Student: What is the target?

Tutor: Asp3, a protein of the bacterial accessory Sec export system. The site is mostly loops, with a little helix and strand.

Student: Here are the sequences.

Target: MIKIKENESRRIYWGDTVLADYLWGSTIQATAQGSVQFQNPLMPSGQVLKTWYSQTNFGATRQIPSLSLLKREQDYELVITMEATPAHTVMVEIVFKDRFGEVIGRRVTAEGRLPFTYPDQAYAYEVRLLSAGMQEFVFHYFTIQPISSEGAEVLA

Starting minibinder: GRYERLRRELDRKAERYARKAVREGNVQGALDELRDEMQEIFDEEDIDSDDFNELFFFALRRFYEYLAQQ

Predicted starting complex, target first:
Amino acid sequence: MIKIKENESRRIYWGDTVLADYLWGSTIQATAQGSVQFQNPLMPSGQVLKTWYSQTNFGATRQIPSLSLLKREQDYELVITMEATPAHTVMVEIVFKDRFGEVIGRRVTAEGRLPFTYPDQAYAYEVRLLSAGMQEFVFHYFTIQPISSEGAEVLA
Amino acid sequence: GRYERLRRELDRKAERYARKAVREGNVQGALDELRDEMQEIFDEEDIDSDDFNELFFFALRRFYEYLAQQ
């Protein structure tokens, strides 16, 4: 087997709950290969459109989490592959929680890349899509990949 | 090698925690303990993240499978 592209690491797709996720008069259509087209020109800004979890509650959901564990104090980059109309009107957010479920940090971007350090106190995390004036978008997937601390520097 | 040894170890732990869950009537607690052990493995071991992702989801799937067999 010939080696494929470097970005063939685990891709996080919308998930098996596509039909259960549409709300607020939205139209959600699965496309090929796990992609989702989401349309709602009346969607309020600030609305959470989708959440992926690293921890689920057995009594509430009986589902395996969509997200794997991360190594504490490791640097990562979340890279999302998505097209929004208008551009930059769907934001991606990562929220860090301690063992008691309290938010201990968050990062957000309207761009396609989100560098972060997984906090030493984090027990779980969530990734969310948020509307910022979106009329529609196509979501393909995102990845979360470690980056070396030497290679994580970003010039302002 | 190392991946296969960890896979077998996590399979055994998944079964052990599933039986503990039933014995003690506390599925969430057993699941949290299994998750805590996997977090320690990932934090302490220099294991590839793609390999660990496979082990993580494997162990959780096995836990639910063993739980259903109880």

Tutor: Every structure and outcome here is computed, not measured. Each mutant is compared with the reference, the best design so far.

Student: Do Arg2→Glu and Phe56→Tyr together cost any binding? Arg2, in the binder's first helix, has no steady contact; Phe56, in its third, rests against target Ser68 and Leu69.

Tutor: No, predicted binding improves, and this becomes the reference. Glu2 still makes no lasting contact, while Tyr56 keeps both partners. Preserving the ring probably preserves the packing, but neither change can be credited alone.

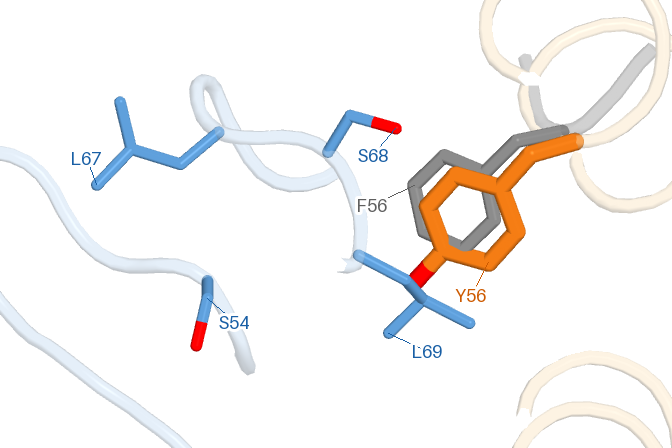
Phe56→Tyr beside target Ser68 and Leu69, with the old side chain gray, the new one orange and target residues blue. Each close-up shows one of several predicted models, with close polar atoms joined by dashes; the discussion ignores those that don't recur across predictions.

Student: Would Asp36→Glu, in the second helix, be a gain or a loss? Asp36 forms a salt bridge with target Arg99 and hydrogen-bonds to Tyr123.

Tutor: A predicted loss. Glu36 keeps the salt bridge but loses Tyr123. The shorter acid seems better placed to reach both.

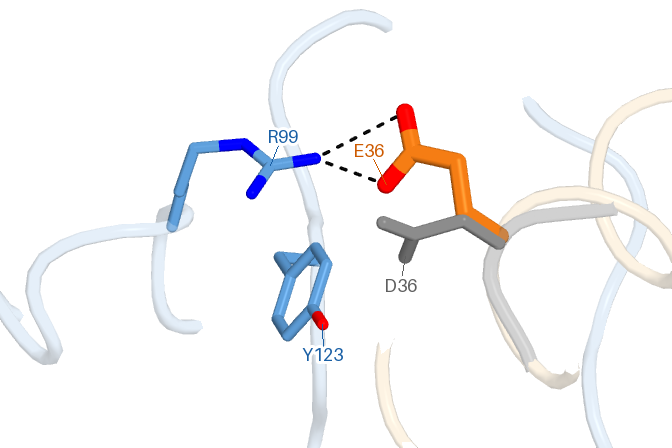
Asp36→Glu with target Arg99 and Tyr123.

Student: Would you expect Asp43→Thr with Leu67→His to help? Asp43 pairs with target Arg72's charge and backbone; binder Leu67 touches target Phe58.

Tutor: No, they should hinder engagement. Thr43 only grazes target Lys71, and His67 finds no steady partner. Losing the salt bridge, the greasy contact or both could explain it.

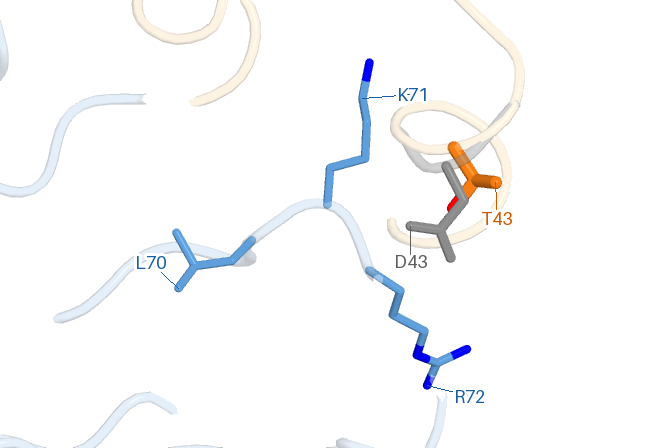
Asp43→Thr near target Lys71 and Arg72.

Student: Does the Gln39→Glu mutant hold on more tightly? Gln39, in the second helix, hydrogen-bonds to target Leu70's backbone and leans on Arg72.

Tutor: Seemingly not; its predicted grip loosens sharply, and no reliable pose emerges. Glutamine's amide can donate a hydrogen bond to a backbone carbonyl, which glutamate cannot, and that may be the difference.

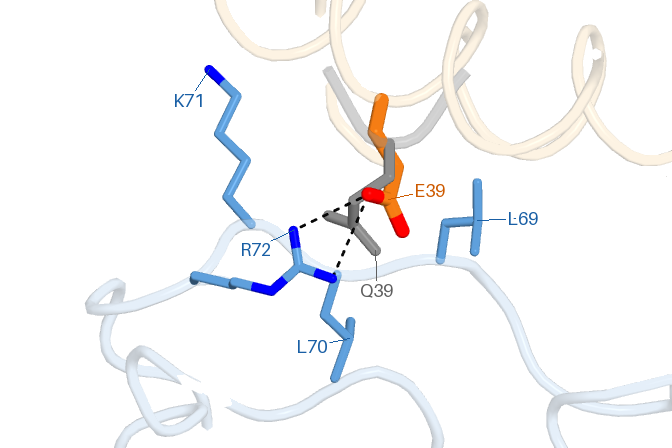
Gln39→Glu beside target Leu69, Leu70 and Arg72.

Student: Would Leu31→Phe be worth keeping? Leu31, also in the second helix, has no steady target contact.

Tutor: Yes, predicted binding improves, making this the reference. Phe31 reaches target Phe58 and Pro65, and binder Val27 and Gln28 gain contacts around target Gly59. The larger ring apparently fills a hydrophobic gap.

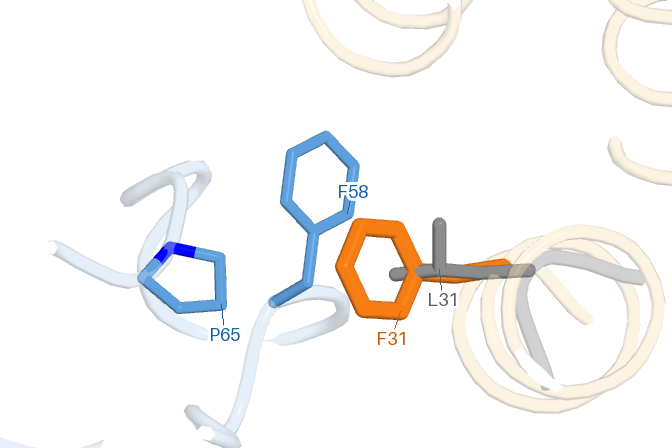
Leu31→Phe with target Phe58 and Pro65.

Student: Does Phe52→Leu cost anything? This third-helix ring lies against target Leu69.

Tutor: Yes, predicted binding drops. Leu52 touches target Lys71 instead, and binder Phe42 loses target Leu70 and Lys71. The ring may both cover Leu69 and support its neighbor.

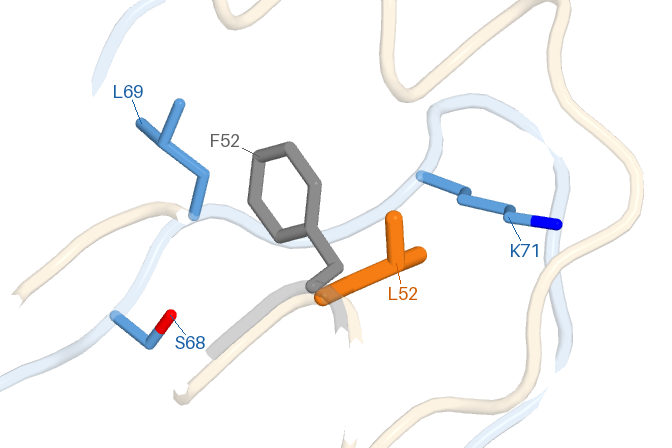
Phe52→Leu near target Leu69 and Lys71.

Student: Are Asp43→Lys and Phe57→Ala a gain or a loss? Asp43 pairs with target Arg72; Phe57 nestles among target Arg10, Ile64, Leu67 and Ser68.

Tutor: A large predicted loss, with no trustworthy pose. Lysine would put like charges together, and alanine would remove a broad packing surface. Either could be responsible.

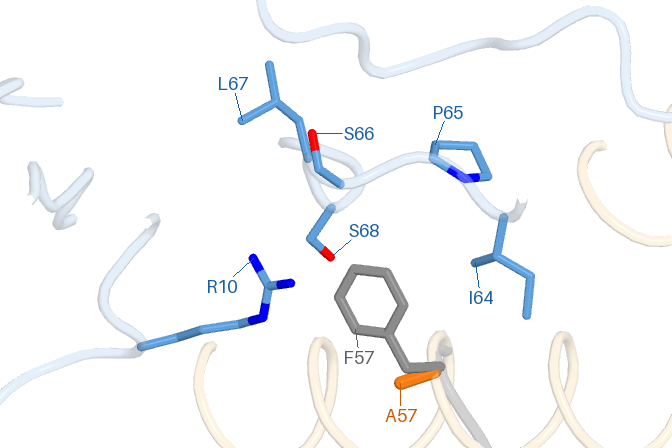
Phe57→Ala among target Arg10, Ile64, Leu67 and Ser68.

Student: Would Phe31→Tyr help? Phe31 touches target Phe58 and Pro65.

Tutor: No, modelled engagement seems about the same, so Phe31 stays. Tyr31 keeps Phe58 but not Pro65. The ring probably does the work, since the hydroxyl finds no hydrogen bond to the target.

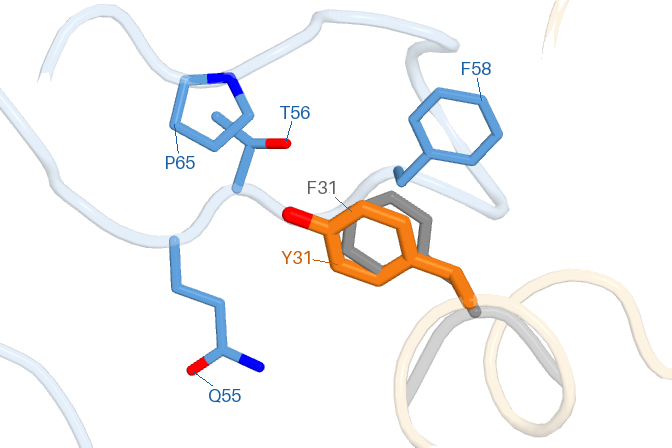
Phe31→Tyr beside target Phe58 and Pro65.

Student: Does the mutant with Phe31→Ala and Arg35→Ser hold tighter? Phe31 has those same partners; Arg35 hydrogen-bonds to the backbones of target Ser54 and Tyr123 and touches Gln55 and Leu69.

Tutor: Seemingly not; the computed grip is far weaker and the pose uncertain. Both replacements are probably too short for the old contacts, though their effects can't be separated.

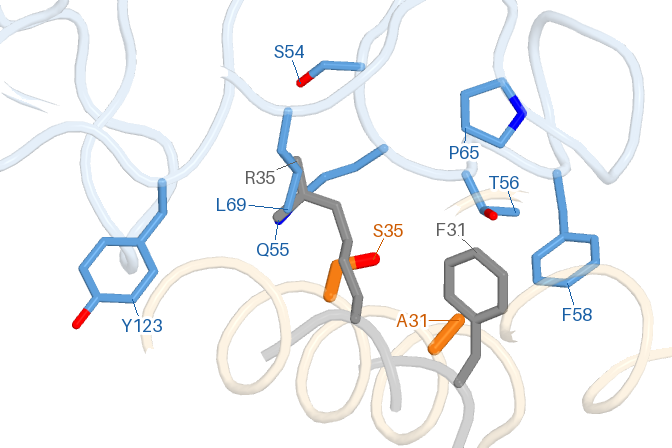
Phe31→Ala and Arg35→Ser near target Ser54, Phe58, Pro65 and Tyr123.

Student: Would Tyr56→Gly be worth keeping? Tyr56 covers target Ser68 and Leu69.

Tutor: No, predicted binding declines steeply. Gly56 has no steady contact, binder Asp36 loses target Tyr123, and a few new contacts elsewhere don't compensate. Glycine likely leaves a hole and may also loosen the helix.

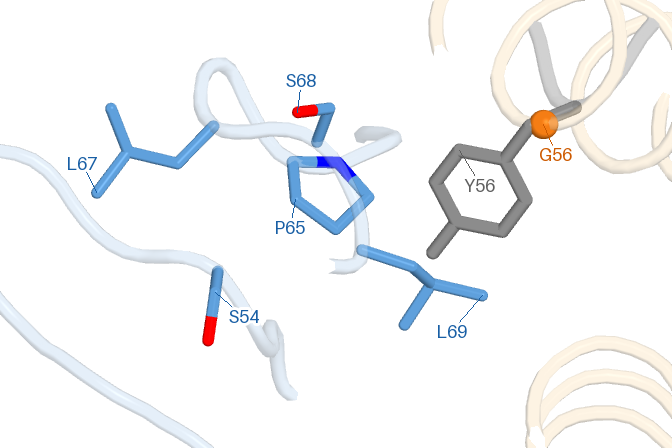
Tyr56→Gly beside target Ser68 and Leu69.

Student: Does Phe42→Leu cost anything? Phe42, late in the second helix, lies along target Leu69, Leu70 and Lys71.

Tutor: No, it gains predicted binding and becomes the reference. Leu42 keeps all three partners. Binder Tyr3 now meets target Glu6 and Asn7, while binder Glu45 loses its hydrogen bond to Lys71. The smaller side chain may let the binder settle differently, though the local contacts don't explain the gain.

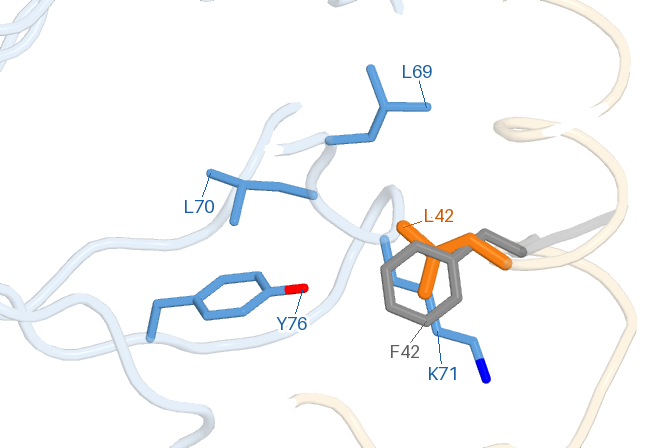
Phe42→Leu along target Leu69, Leu70 and Lys71.

Student: Are Tyr56→Ile and Leu67→Tyr a gain or a loss? Tyr56 sits on target Ser68 and Leu69, and binder Leu67 on target Phe58.

Tutor: A heavy predicted loss, without a dependable pose. Isoleucine lacks the flat ring and suits helices less well than leucine does, while Tyr67 might crowd Phe58. Neither is isolated here.

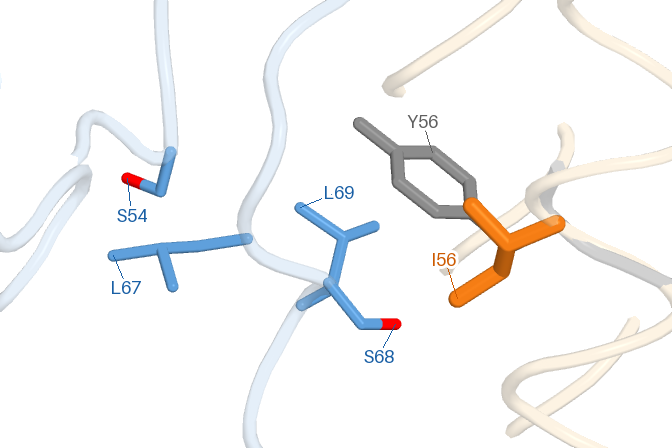
Tyr56→Ile near target Ser68 and Leu69.

Student: Would you expect Gln28→Ala to help? Gln28, in the second helix, hydrogen-bonds to the backbones of target Phe58 and Gly59.

Tutor: No, it should greatly hinder engagement. Ala28 has no stable contact, and binder Tyr3 loses target Glu6 and Asn7. The amide probably anchors this end of the helix, which a methyl group cannot do.

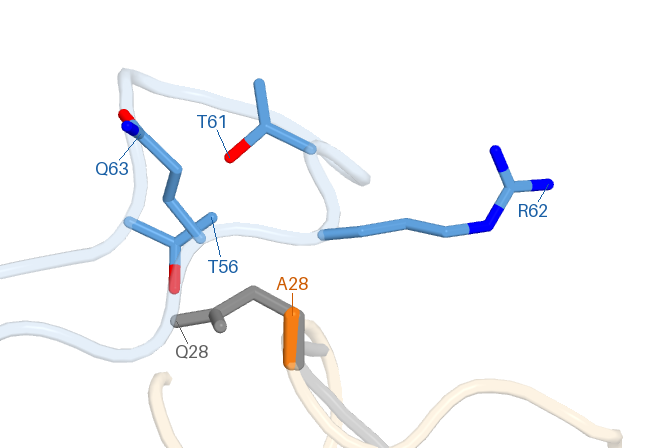
Gln28→Ala near target Thr56, Thr61, Arg62 and Gln63.

Student: Does Gln39→Asp hold tighter? Gln39 bonds to target Leu70's backbone and touches Leu69 and Arg72.

Tutor: Seemingly not; the modelled grip is much looser. The binder takes a different pose, with Asp39 making no steady contact. Like glutamate, aspartate lacks the amide donor, and it is shorter too.

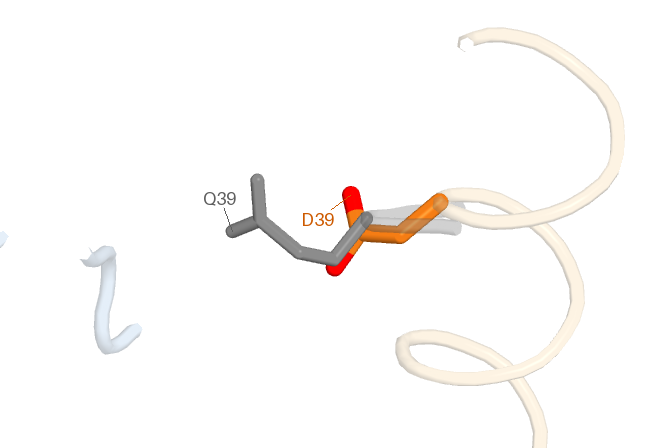
Gln39→Asp, with no target residue close enough to draw.

Student: Would Tyr56→Lys, replacing the ring over target Ser68 and Leu69, be worth keeping?

Tutor: No, predicted binding falls sharply, and the binder's placement is uncertain. A flexible, charged chain is probably a poor cover for Leu69. Together with the glycine result, this suggests a need for hydrophobic bulk.

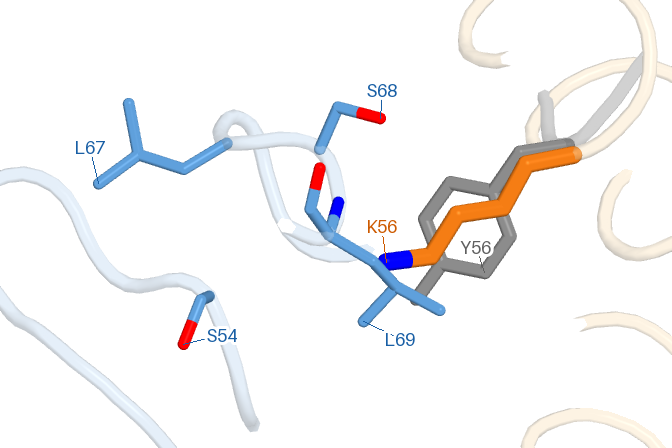
Tyr56→Lys beside target Ser68 and Leu69.

Student: Do Arg35→Ile and Tyr56→Val cost anything? Arg35 bonds to target Ser54 and Tyr123; both binder residues touch target Leu69.

Tutor: Yes, much predicted binding is lost, and no convincing pose remains. Isoleucine cannot make arginine's side-chain hydrogen bonds, and valine offers less surface than a ring. Either or both may matter.

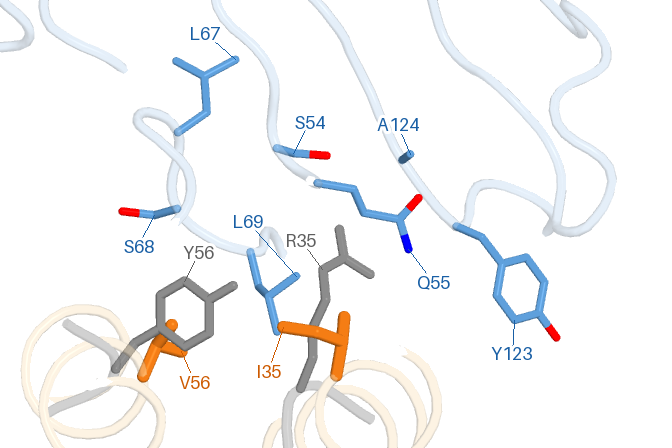
Arg35→Ile and Tyr56→Val near target Ser54, Leu69 and Tyr123.

Student: Is Gln39→Glu a gain or a loss on the present reference, where Gln39 meets target Leu69, Leu70 and Arg72?

Tutor: A large predicted loss again. The binder shifts to another pose, where Glu39 only brushes target Arg106. Having Arg72 nearby apparently doesn't make up for the missing amide.

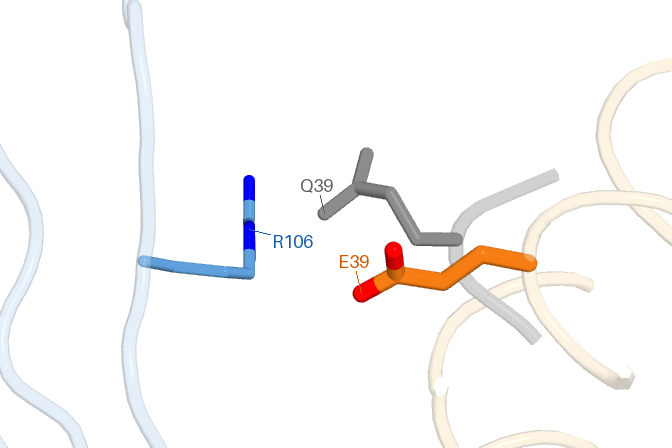
Gln39→Glu with target Arg106.

Student: Which design comes out best?

Tutor: The one carrying Arg2→Glu, Leu31→Phe, Phe42→Leu and Phe56→Tyr. It is predicted to bind far better than the start, with a confidently modelled interface.

Final sequence: GEYERLRRELDRKAERYARKAVREGNVQGAFDELRDEMQEILDEEDIDSDDFNELYFFALRRFYEYLAQQ

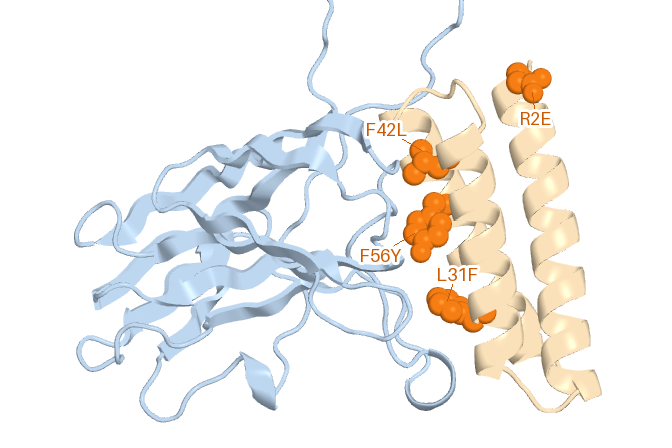
The final complex, with the target pale blue, the binder pale orange and side chains that differ from the start as orange spheres.

Student: So what does this target want from a binder?

Tutor: The predictions favor hydrophobic packing framed by well-placed polar groups. That means an aromatic ring at binder position 31 against target Phe58, rings at 52 and 56 over target Leu69, and leucine at 42 alongside. They favor glutamine at 28 and 39 to bond with the target's backbone, and aspartate at 36 to reach target Arg99 and Tyr123.

Binder Arg35, Asp43, Phe57 and Leu67 also look worth keeping, though they change only in pairs. Binder Asp46 and Asp50 form modelled salt bridges with target Lys3 and Lys5, but their importance is untested.

The predictions argue against acids at 39, a longer acid at 36, alanine at 28, leucine at 52, and glycine or lysine at 56.